User: The target is the phosphocarrier protein HPr: MLEESVTIINKLGLHARAAGKLVETTSRFSCDVTIEKDGRNVDGKSIMAMMMLAAGKGTDITIKTNGEDEEDAIKAIIALINERFGEDE
The starting nanobody, numbered sequentially along its chain, is: QVQLVESGGGMVQPGGSLRLSCAASGFTVDDVLMSWVRRAPGKGPEWVSTIIDDGSFTSYADSVKGRFTISRDNAKNTLYLQMNSLKPEDTALYYCATMKLIEGVVEQHWGQGTQVTVSS

Predicted structure:
Amino acid sequence: MLEESVTIINKLGLHARAAGKLVETTSRFSCDVTIEKDGRNVDGKSIMAMMMLAAGKGTDITIKTNGEDEEDAIKAIIALINERFGEDE
Amino acid sequence: QVQLVESGGGMVQPGGSLRLSCAASGFTVDDVLMSWVRRAPGKGPEWVSTIIDDGSFTSYADSVKGRFTISRDNAKNTLYLQMNSLKPEDTALYYCATMKLIEGVVEQHWGQGTQVTVSS
């Protein structure tokens, strides 16, 4: 199991399109993906759970991956977040 | 101000099809995530399907994959759920919901639901 904390840096935060890209990314991997915010752990492959995190710009979240492809998964998720989900700002 | 009105429910035999609609008024839906959630008798809410604002990503519960198709027509301010190969376990009140993240808060709107009953 791998675990890494990251900050949401895009202007709109984990809004509908960002949440969609995140779930599209996490769903490519067979490992379990869990996202933690404020002590609450939710399924990283659930679009509703991602939206309900209400993770705006500046929010710290923890990515947890557990399974065969856990390293590739966590790298892909962190990269997506650090590139602002592909958004210009 | 915002109103979501579901329609298209009814009684159908197993193996049948229904198409649900959810008409929004009081705002345009073109920047909100839209979902279908169902509540079977005596059970809590169960997420069915979600489509993001531009329609480029859809997601389905495992129990409905391959049988249900979510779609949206932003010009008509409407969400759809095409339900094929219906089973008795699909019997539920089906709700339309919208979500939008605004300054760290998720703004939600819900309809009153449309009943789907699948029985012989």
């Amino acid at each position: 199991m791998l675990e890494e904390s990251v900050t949401i840096i895009n202007k709109l935060g984990l809004h509908a399109r960002a949440a969609g890209k995140l779930v599209e990314t996490t769903s490519r991997f067979s490992c379990d993906v869990t996202i933690e915010k404020d002590g609450r752990n939710v399924d990283g492959k659930s679009i509703m759970a991602m939206m309900m995190l209400a993770a705006g710009k500046g929010t710290d979240i923890t990515i947890k991956t557990n399974g065969e492809d856990e390293e590739d998964a966590i790298k892909a998720i962190i990269a997506l977040i650090n590139e602002r989900f592909g958004e210009d700002e | 101000q915002v109103q979501l009105v579901e329609s298209g429910g009814g009684m159908v035999q197993p193996g049948g099809s229904l198409r649900l609609s959810c008409a929004a008024s009081g705002f345009t839906v073109d920047d909100v995530l839209m979902s279908w959630v169902r509540r079977a008798p005596g059970k809590g809410p169960e997420w069915v399907s979600t489509i993001i604002d531009d329609g480029s990503f859809t997601s389905y519960a495992d129990s409905v994959k391959g049988r249900f198709t979510i779609s949206r027509d932003n010009a008509k301010n409407t969400l759809y759920l095409q339900m094929n190969s219906l089973k008795p376990e699909d019997t539920a009140l089906y709700y339309c919901a919208t979500m939008k993240l605004i300054e760290g808060v998720v703004e939600q709107h819900w309809g009153q639901g449309t009943q789907v009953t699948v029985s012989s």

Model: Every structure and binding outcome here comes from prediction rather than measurement.

User: Is threonine in place of the binder's Val29, with leucine in place of Val106, an upgrade? Val29 has no stable contact, while Val106 touches the target's Met52 and Ala54.

Model: Yes, a predicted upgrade, and both carry forward. Leu106 meets HPr's Met51 and Met52. The binder's Asp31 gains hydrogen bonds to HPr's His15 and Ala16 backbone, while its Leu33 leaves Ala16. Leucine may suit the methionines, but this candidate cannot separate the mutations.

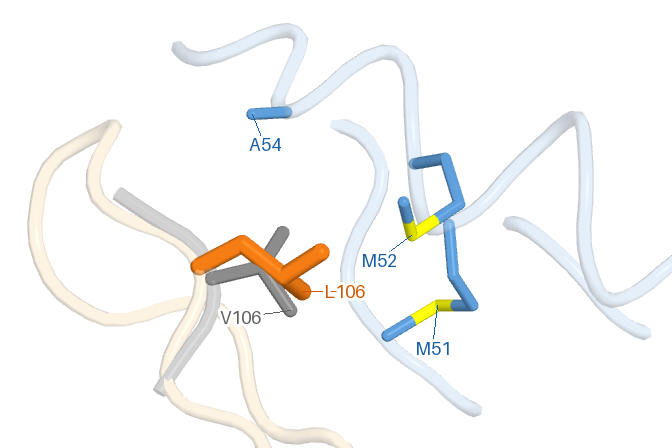
Leucine (orange) replaces Val106 (gray) beside the target's Met51, Met52 and Ala54 (blue). Dashes in these pictures mark polar contacts in a single prediction; the discussion ignores those that don't recur across predictions.

User: Would isoleucine in place of Thr58, which makes no lasting contact, help or hurt?

Model: It is predicted to help, and it stays. Ile58 makes no lasting contact either, so the contacts leave the gain unexplained.

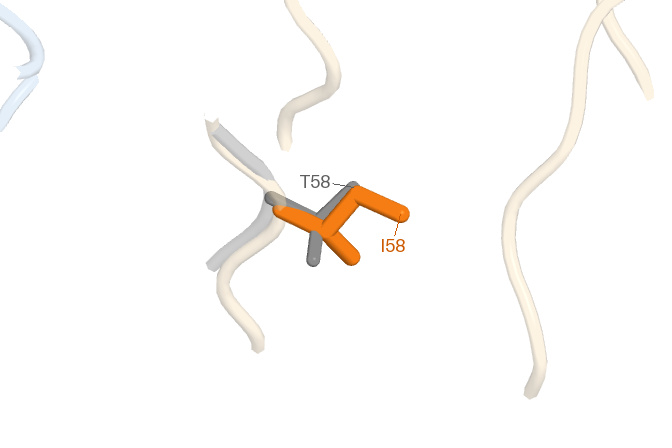
Isoleucine replaces Thr58, with no target residue nearby.

User: Briefly: tryptophan in place of Thr50, which touches HPr's Ile47, and binding?

Model: It greatly impairs predicted binding. Trp50 still touches Ile47, but the binder's Leu33 and Ser35 lose HPr's Met51 and Met48, and its Asp31 loses a salt bridge to HPr's Arg17. The large ring probably crowds the interface.

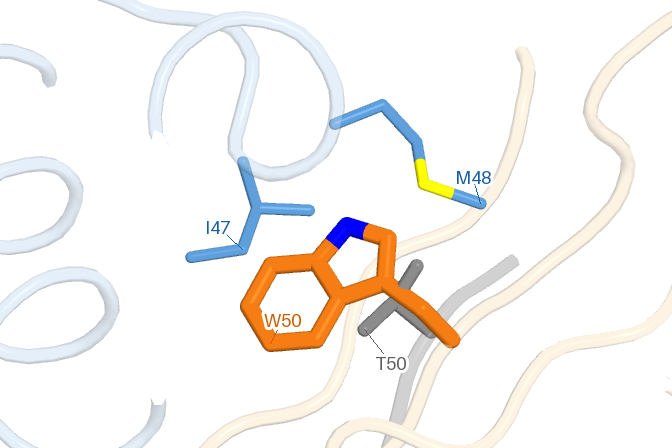
Tryptophan replaces Thr50 near HPr's Ile47 and Met48.

User: Is isoleucine in place of Leu106, which lies against HPr's Met51 and Met52, an upgrade?

Model: No, a computed downgrade. Ile106 keeps both and adds HPr's Ala54. Like the earlier valine, it branches next to the backbone, a shape that may fit less well.

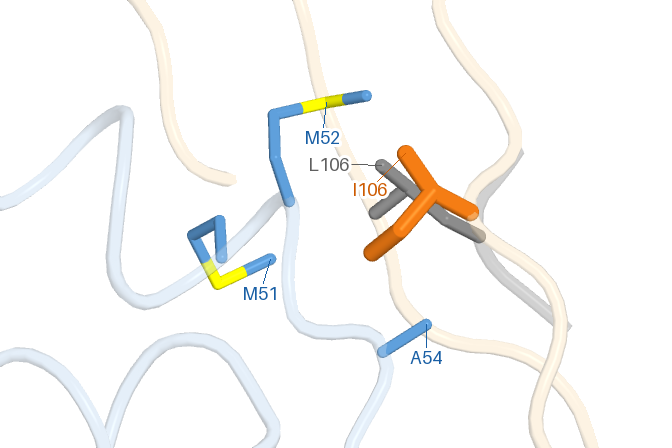
Isoleucine replaces Leu106 beside HPr's Met51, Met52 and Ala54.

User: Would asparagine in place of Ile52, with arginine in place of Gln108, help or hurt? Ile52 contacts HPr's Ala16 and Arg17, and Gln108 grazes its Met52.

Model: Hurt, by prediction. Arg108 settles against Met52, but Asn52 has no stable contact and the binder's Asp31 loses its salt bridge. Lost nonpolar packing is a plausible cause, though either mutation could contribute.

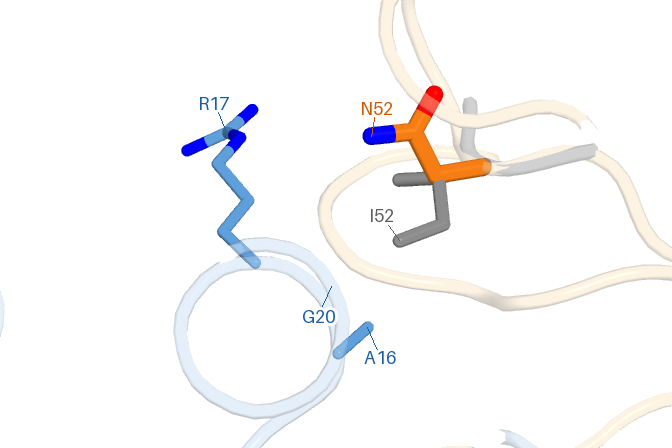
Asparagine replaces Ile52 near HPr's Ala16, Arg17 and Gly20.

User: Briefly: glutamate in place of Asp30, which forms a salt bridge with HPr's Arg17?

Model: No predicted effect, so Asp30 remains. Glu30 and the binder's Asp31 both lose their bridges to Arg17, while its Asp54 gains one. These acidic partners may stand in for each other.

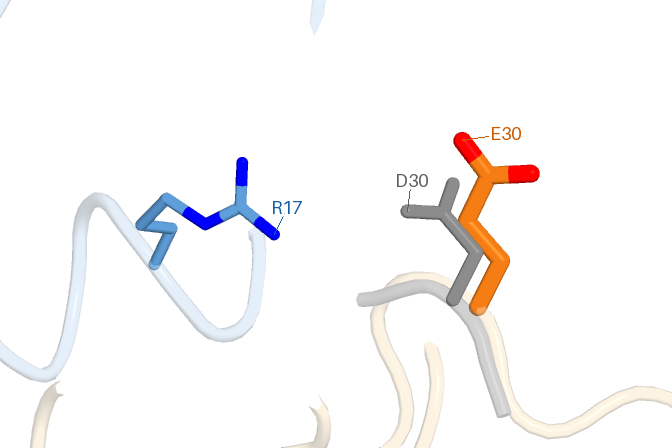
Glutamate replaces Asp30 near HPr's Arg17.

User: Is glutamine in place of Asp31 an upgrade? Besides its salt bridge, Asp31 hydrogen-bonds to HPr's His15 and the backbone of Ala16 and Arg17.

Model: No, a predicted downgrade. Gln31 only brushes those residues. A short, negative side chain probably suits the exposed backbone NH groups where this target helix begins.

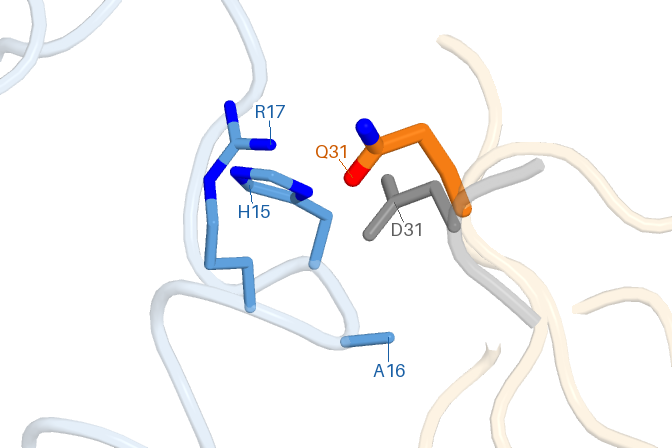
Glutamine replaces Asp31 beside HPr's His15, Ala16 and Arg17.

User: Would arginine in place of Lys100, which skims HPr's Met51, help or hurt?

Model: Neither, really, in the predictions, so lysine stays. Arg100 keeps the same charge and marginal contact.

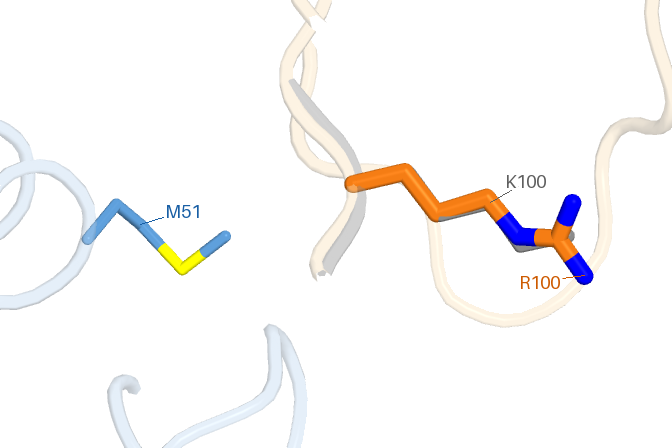
Arginine replaces Lys100 near HPr's Met51.

User: Briefly: serine in place of Asp31, the partner of HPr's His15, Ala16 and Arg17?

Model: It impairs modelled binding. Ser31 loses the hydrogen bonds and salt bridge. The binder's Asp54 picks up Arg17, which suggests that another bridge cannot replace those hydrogen bonds.

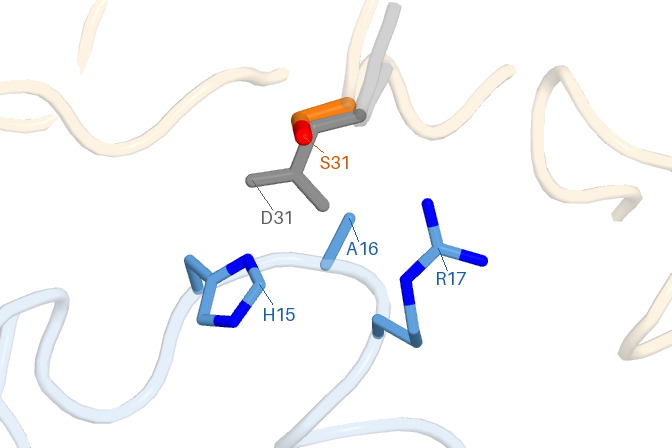
Serine replaces Asp31 near HPr's His15, Ala16 and Arg17.

User: Is glutamate in place of Met99 an upgrade? Met99 nestles against HPr's Met48, Met51 and Met52.

Model: No, a large predicted downgrade. Glu99 keeps Met51 but trades the others for HPr's His15 and Ala16, taking a backbone hydrogen bond that the binder's Asp31 loses. A charge likely suits this oily patch poorly.

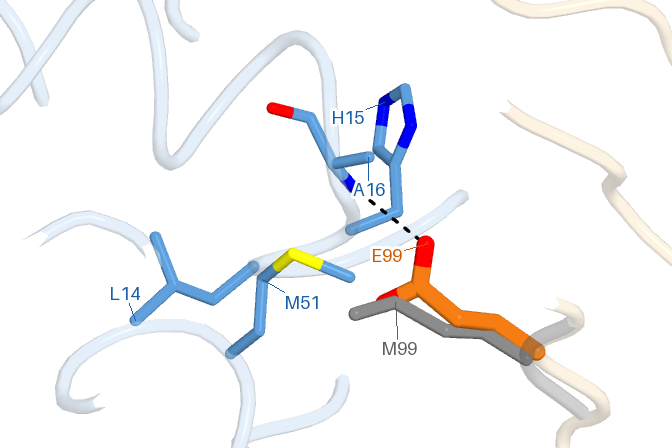
Glutamate replaces Met99 near HPr's His15, Ala16 and Met51, with the old binder overlaid on the new pose.

User: Would leucine in place of Phe57, with histidine in place of Lys100, help or hurt? Phe57 covers HPr's Gly20, Val23, Glu24 and Ile47, while Lys100 grazes its Met51.

Model: They are predicted to hurt badly. Leu57 keeps only Gly20 and Ile47, the binder's Trp47 loses HPr's Ile47, and His100 remains marginal. The missing ring is the likelier cause, though it is not tested alone.

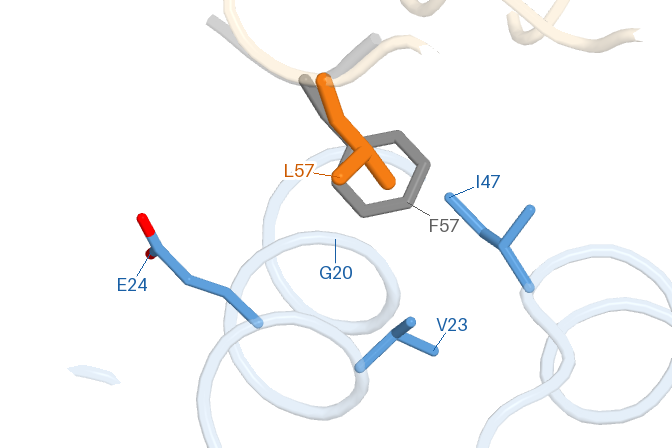
Leucine replaces Phe57 near HPr's Gly20, Val23, Glu24 and Ile47.

User: Briefly: glycine in place of Gln108, which just reaches HPr's Met52?

Model: It impairs computed binding. Gly108 loses contact, the binder's Met99 leaves Met52, and its Phe57 leaves HPr's Glu24. Glycine may loosen the CDR3 loop.

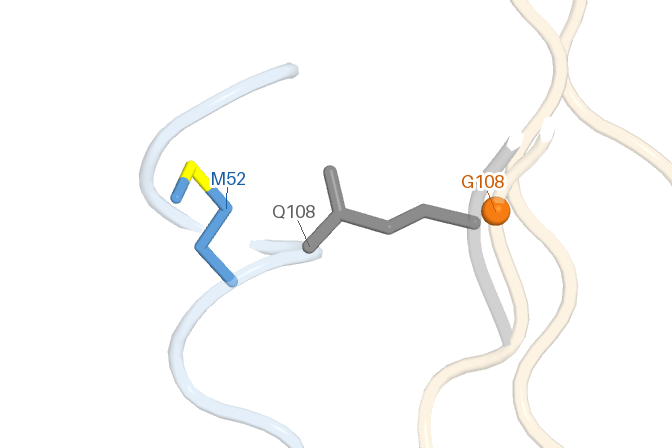
Glycine replaces Gln108 near HPr's Met52.

User: Is tyrosine in place of Asp31, with isoleucine in place of Leu101, an upgrade? On HPr, Asp31 engages His15 through Arg17, and Leu101 touches Leu14, His15 and Ala54.

Model: No, a steep predicted downgrade. Tyr31 rests on HPr's Leu12, His15 and Arg17 without hydrogen bonds, Ile101 meets its Met51 and Ala54, and the binder's Asp30 loses its bridge. The lost polar bonds probably matter, but both mutations may contribute.

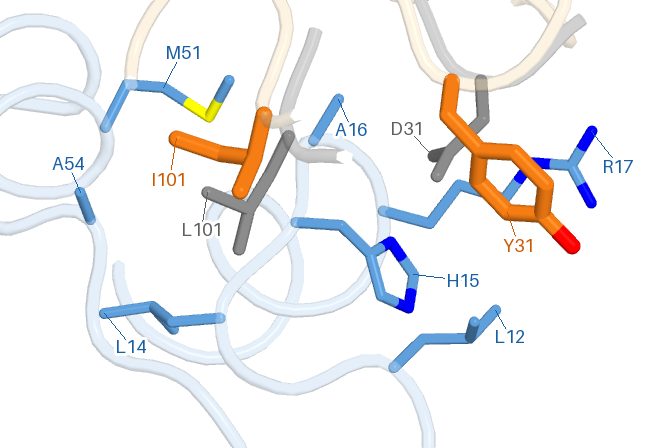
Tyrosine replaces Asp31 and isoleucine replaces Leu101 near HPr's Leu12, His15, Arg17, Met51 and Ala54.

User: Would tyrosine in place of Met34, which has no stable target contact, help or hurt?

Model: Help, by prediction, making this the best design so far. Tyr34 has no stable contact either, but the binder's Val37 now reaches HPr's Met48. The effect may be indirect, through the nanobody's own packing.

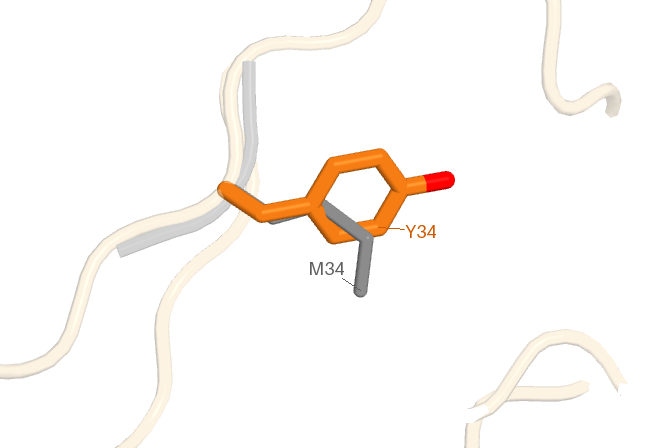
Tyrosine replaces Met34, with no target residue nearby.

User: Briefly: glutamate in place of Asp31, with glutamine in place of Leu101? Together the old residues contact HPr's Leu14 through Arg17 and Ala54.

Model: The pair impairs predicted binding. Glu31 keeps most contacts but loses the hydrogen bond to Arg17's backbone. Gln101 hydrogen-bonds to Leu14's backbone, and the binder's Leu106 loses HPr's Met51. Extra length at 31 or polarity at 101 could be responsible.

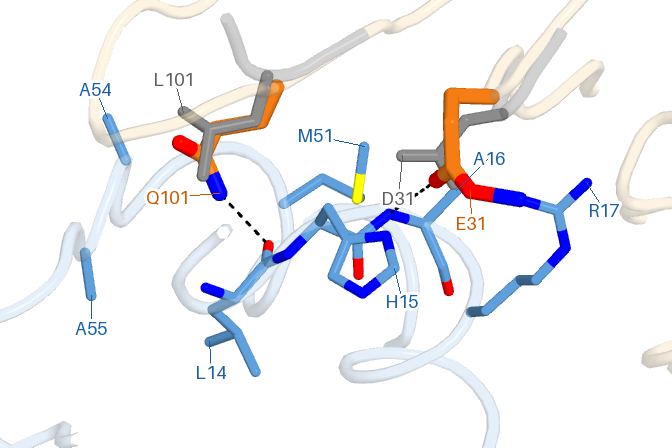
Glutamine replaces Leu101 and glutamate replaces Asp31 near HPr's Leu14, His15, Ala16, Arg17 and Ala54.

User: Is tyrosine in place of Leu33, with aspartate in place of Thr50, an upgrade? Both old residues touch HPr's Ile47, and Leu33 also meets its Met51.

Model: No, more of a predicted sidegrade, and it is not kept. Tyr33 adds HPr's Met48, which the binder's Ser35 and Val37 lose, while Asp50 makes only glancing contact. Gains and losses may cancel.

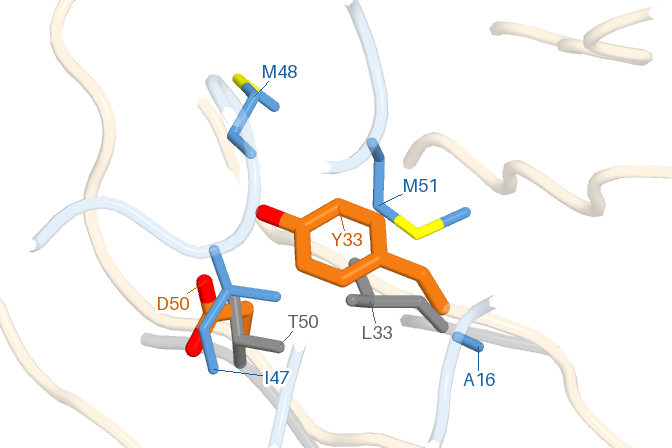
Tyrosine replaces Leu33 and aspartate replaces Thr50 near HPr's Ile47, Met48 and Met51.

User: Would tyrosine in place of Ser56, which brushes HPr's Arg17 and Glu24, help or hurt?

Model: Neither, really, as modelled, so serine stays. Tyr56 lies against HPr's Arg17 and Lys21, but the binder's Ile52 leaves Arg17 and its Asp31 loses the salt bridge, apparently an even trade.

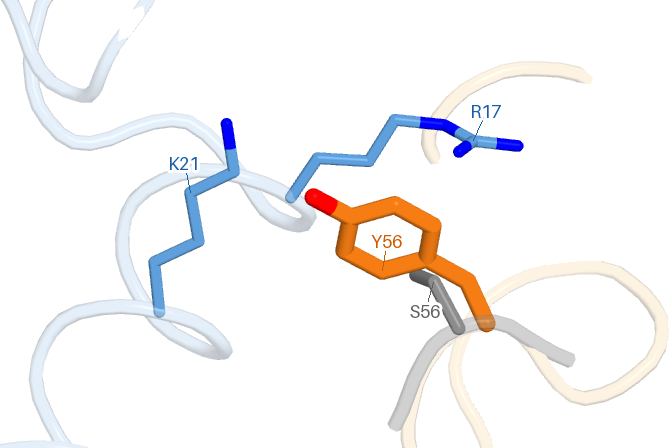
Tyrosine replaces Ser56 beside HPr's Arg17 and Lys21.

User: Briefly: tryptophan in place of Leu101, which sits against HPr's Leu14, His15 and Ala54?

Model: It impairs expected binding. Trp101 adds HPr's Ala55 and Gly56 but gives up Leu14. Every replacement tried here loses that packing, so leucine's fit may matter more than reach.

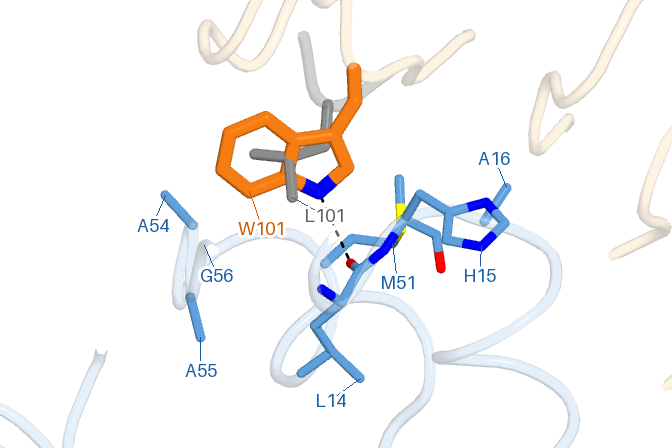
Tryptophan replaces Leu101 near HPr's Leu14, His15, Ala54, Ala55 and Gly56.

User: Which candidate is best overall, and what does this target want?

Model: The best carries Thr29, Tyr34, Ile58 and Leu106. It is predicted to bind far better than the start, with a confidently modelled interface: QVQLVESGGGMVQPGGSLRLSCAASGFTTDDVLYSWVRRAPGKGPEWVSTIIDDGSFISYADSVKGRFTISRDNAKNTLYLQMNSLKPEDTALYYCATMKLIEGVLEQHWGQGTQVTVSS

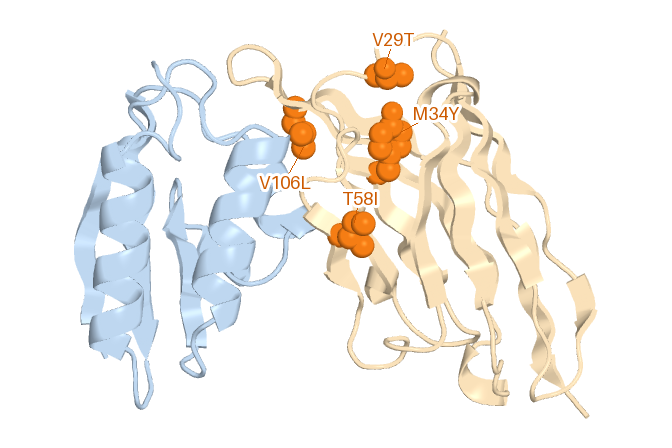
The final complex shows HPr in pale blue and the binder in pale orange, with mutated side chains as orange spheres.

The predictions favor a nonpolar face over HPr's Ile47, Met48, Met51 and Met52, built from the binder's Met99 and Leu106 with support from Leu33 and Trp47. They also favor leucine at binder position 101, against HPr's Leu14 and His15, and probably an aromatic ring at 57, against its Gly20, Val23 and Glu24.

The preferred polar anchor is the binder's Asp31, hydrogen-bonded to HPr's His15 and the adjoining helix backbone, with the binder's Asp30 and Asp54 also pairing with HPr's Arg17. The binder's Tyr34 and Ile58 are favored without steady contact of their own.

In the binder, the predictions argue against glutamate at 99, tryptophan at 50 or 101, isoleucine at 106, glycine at 108, and giving up the short acid at 31.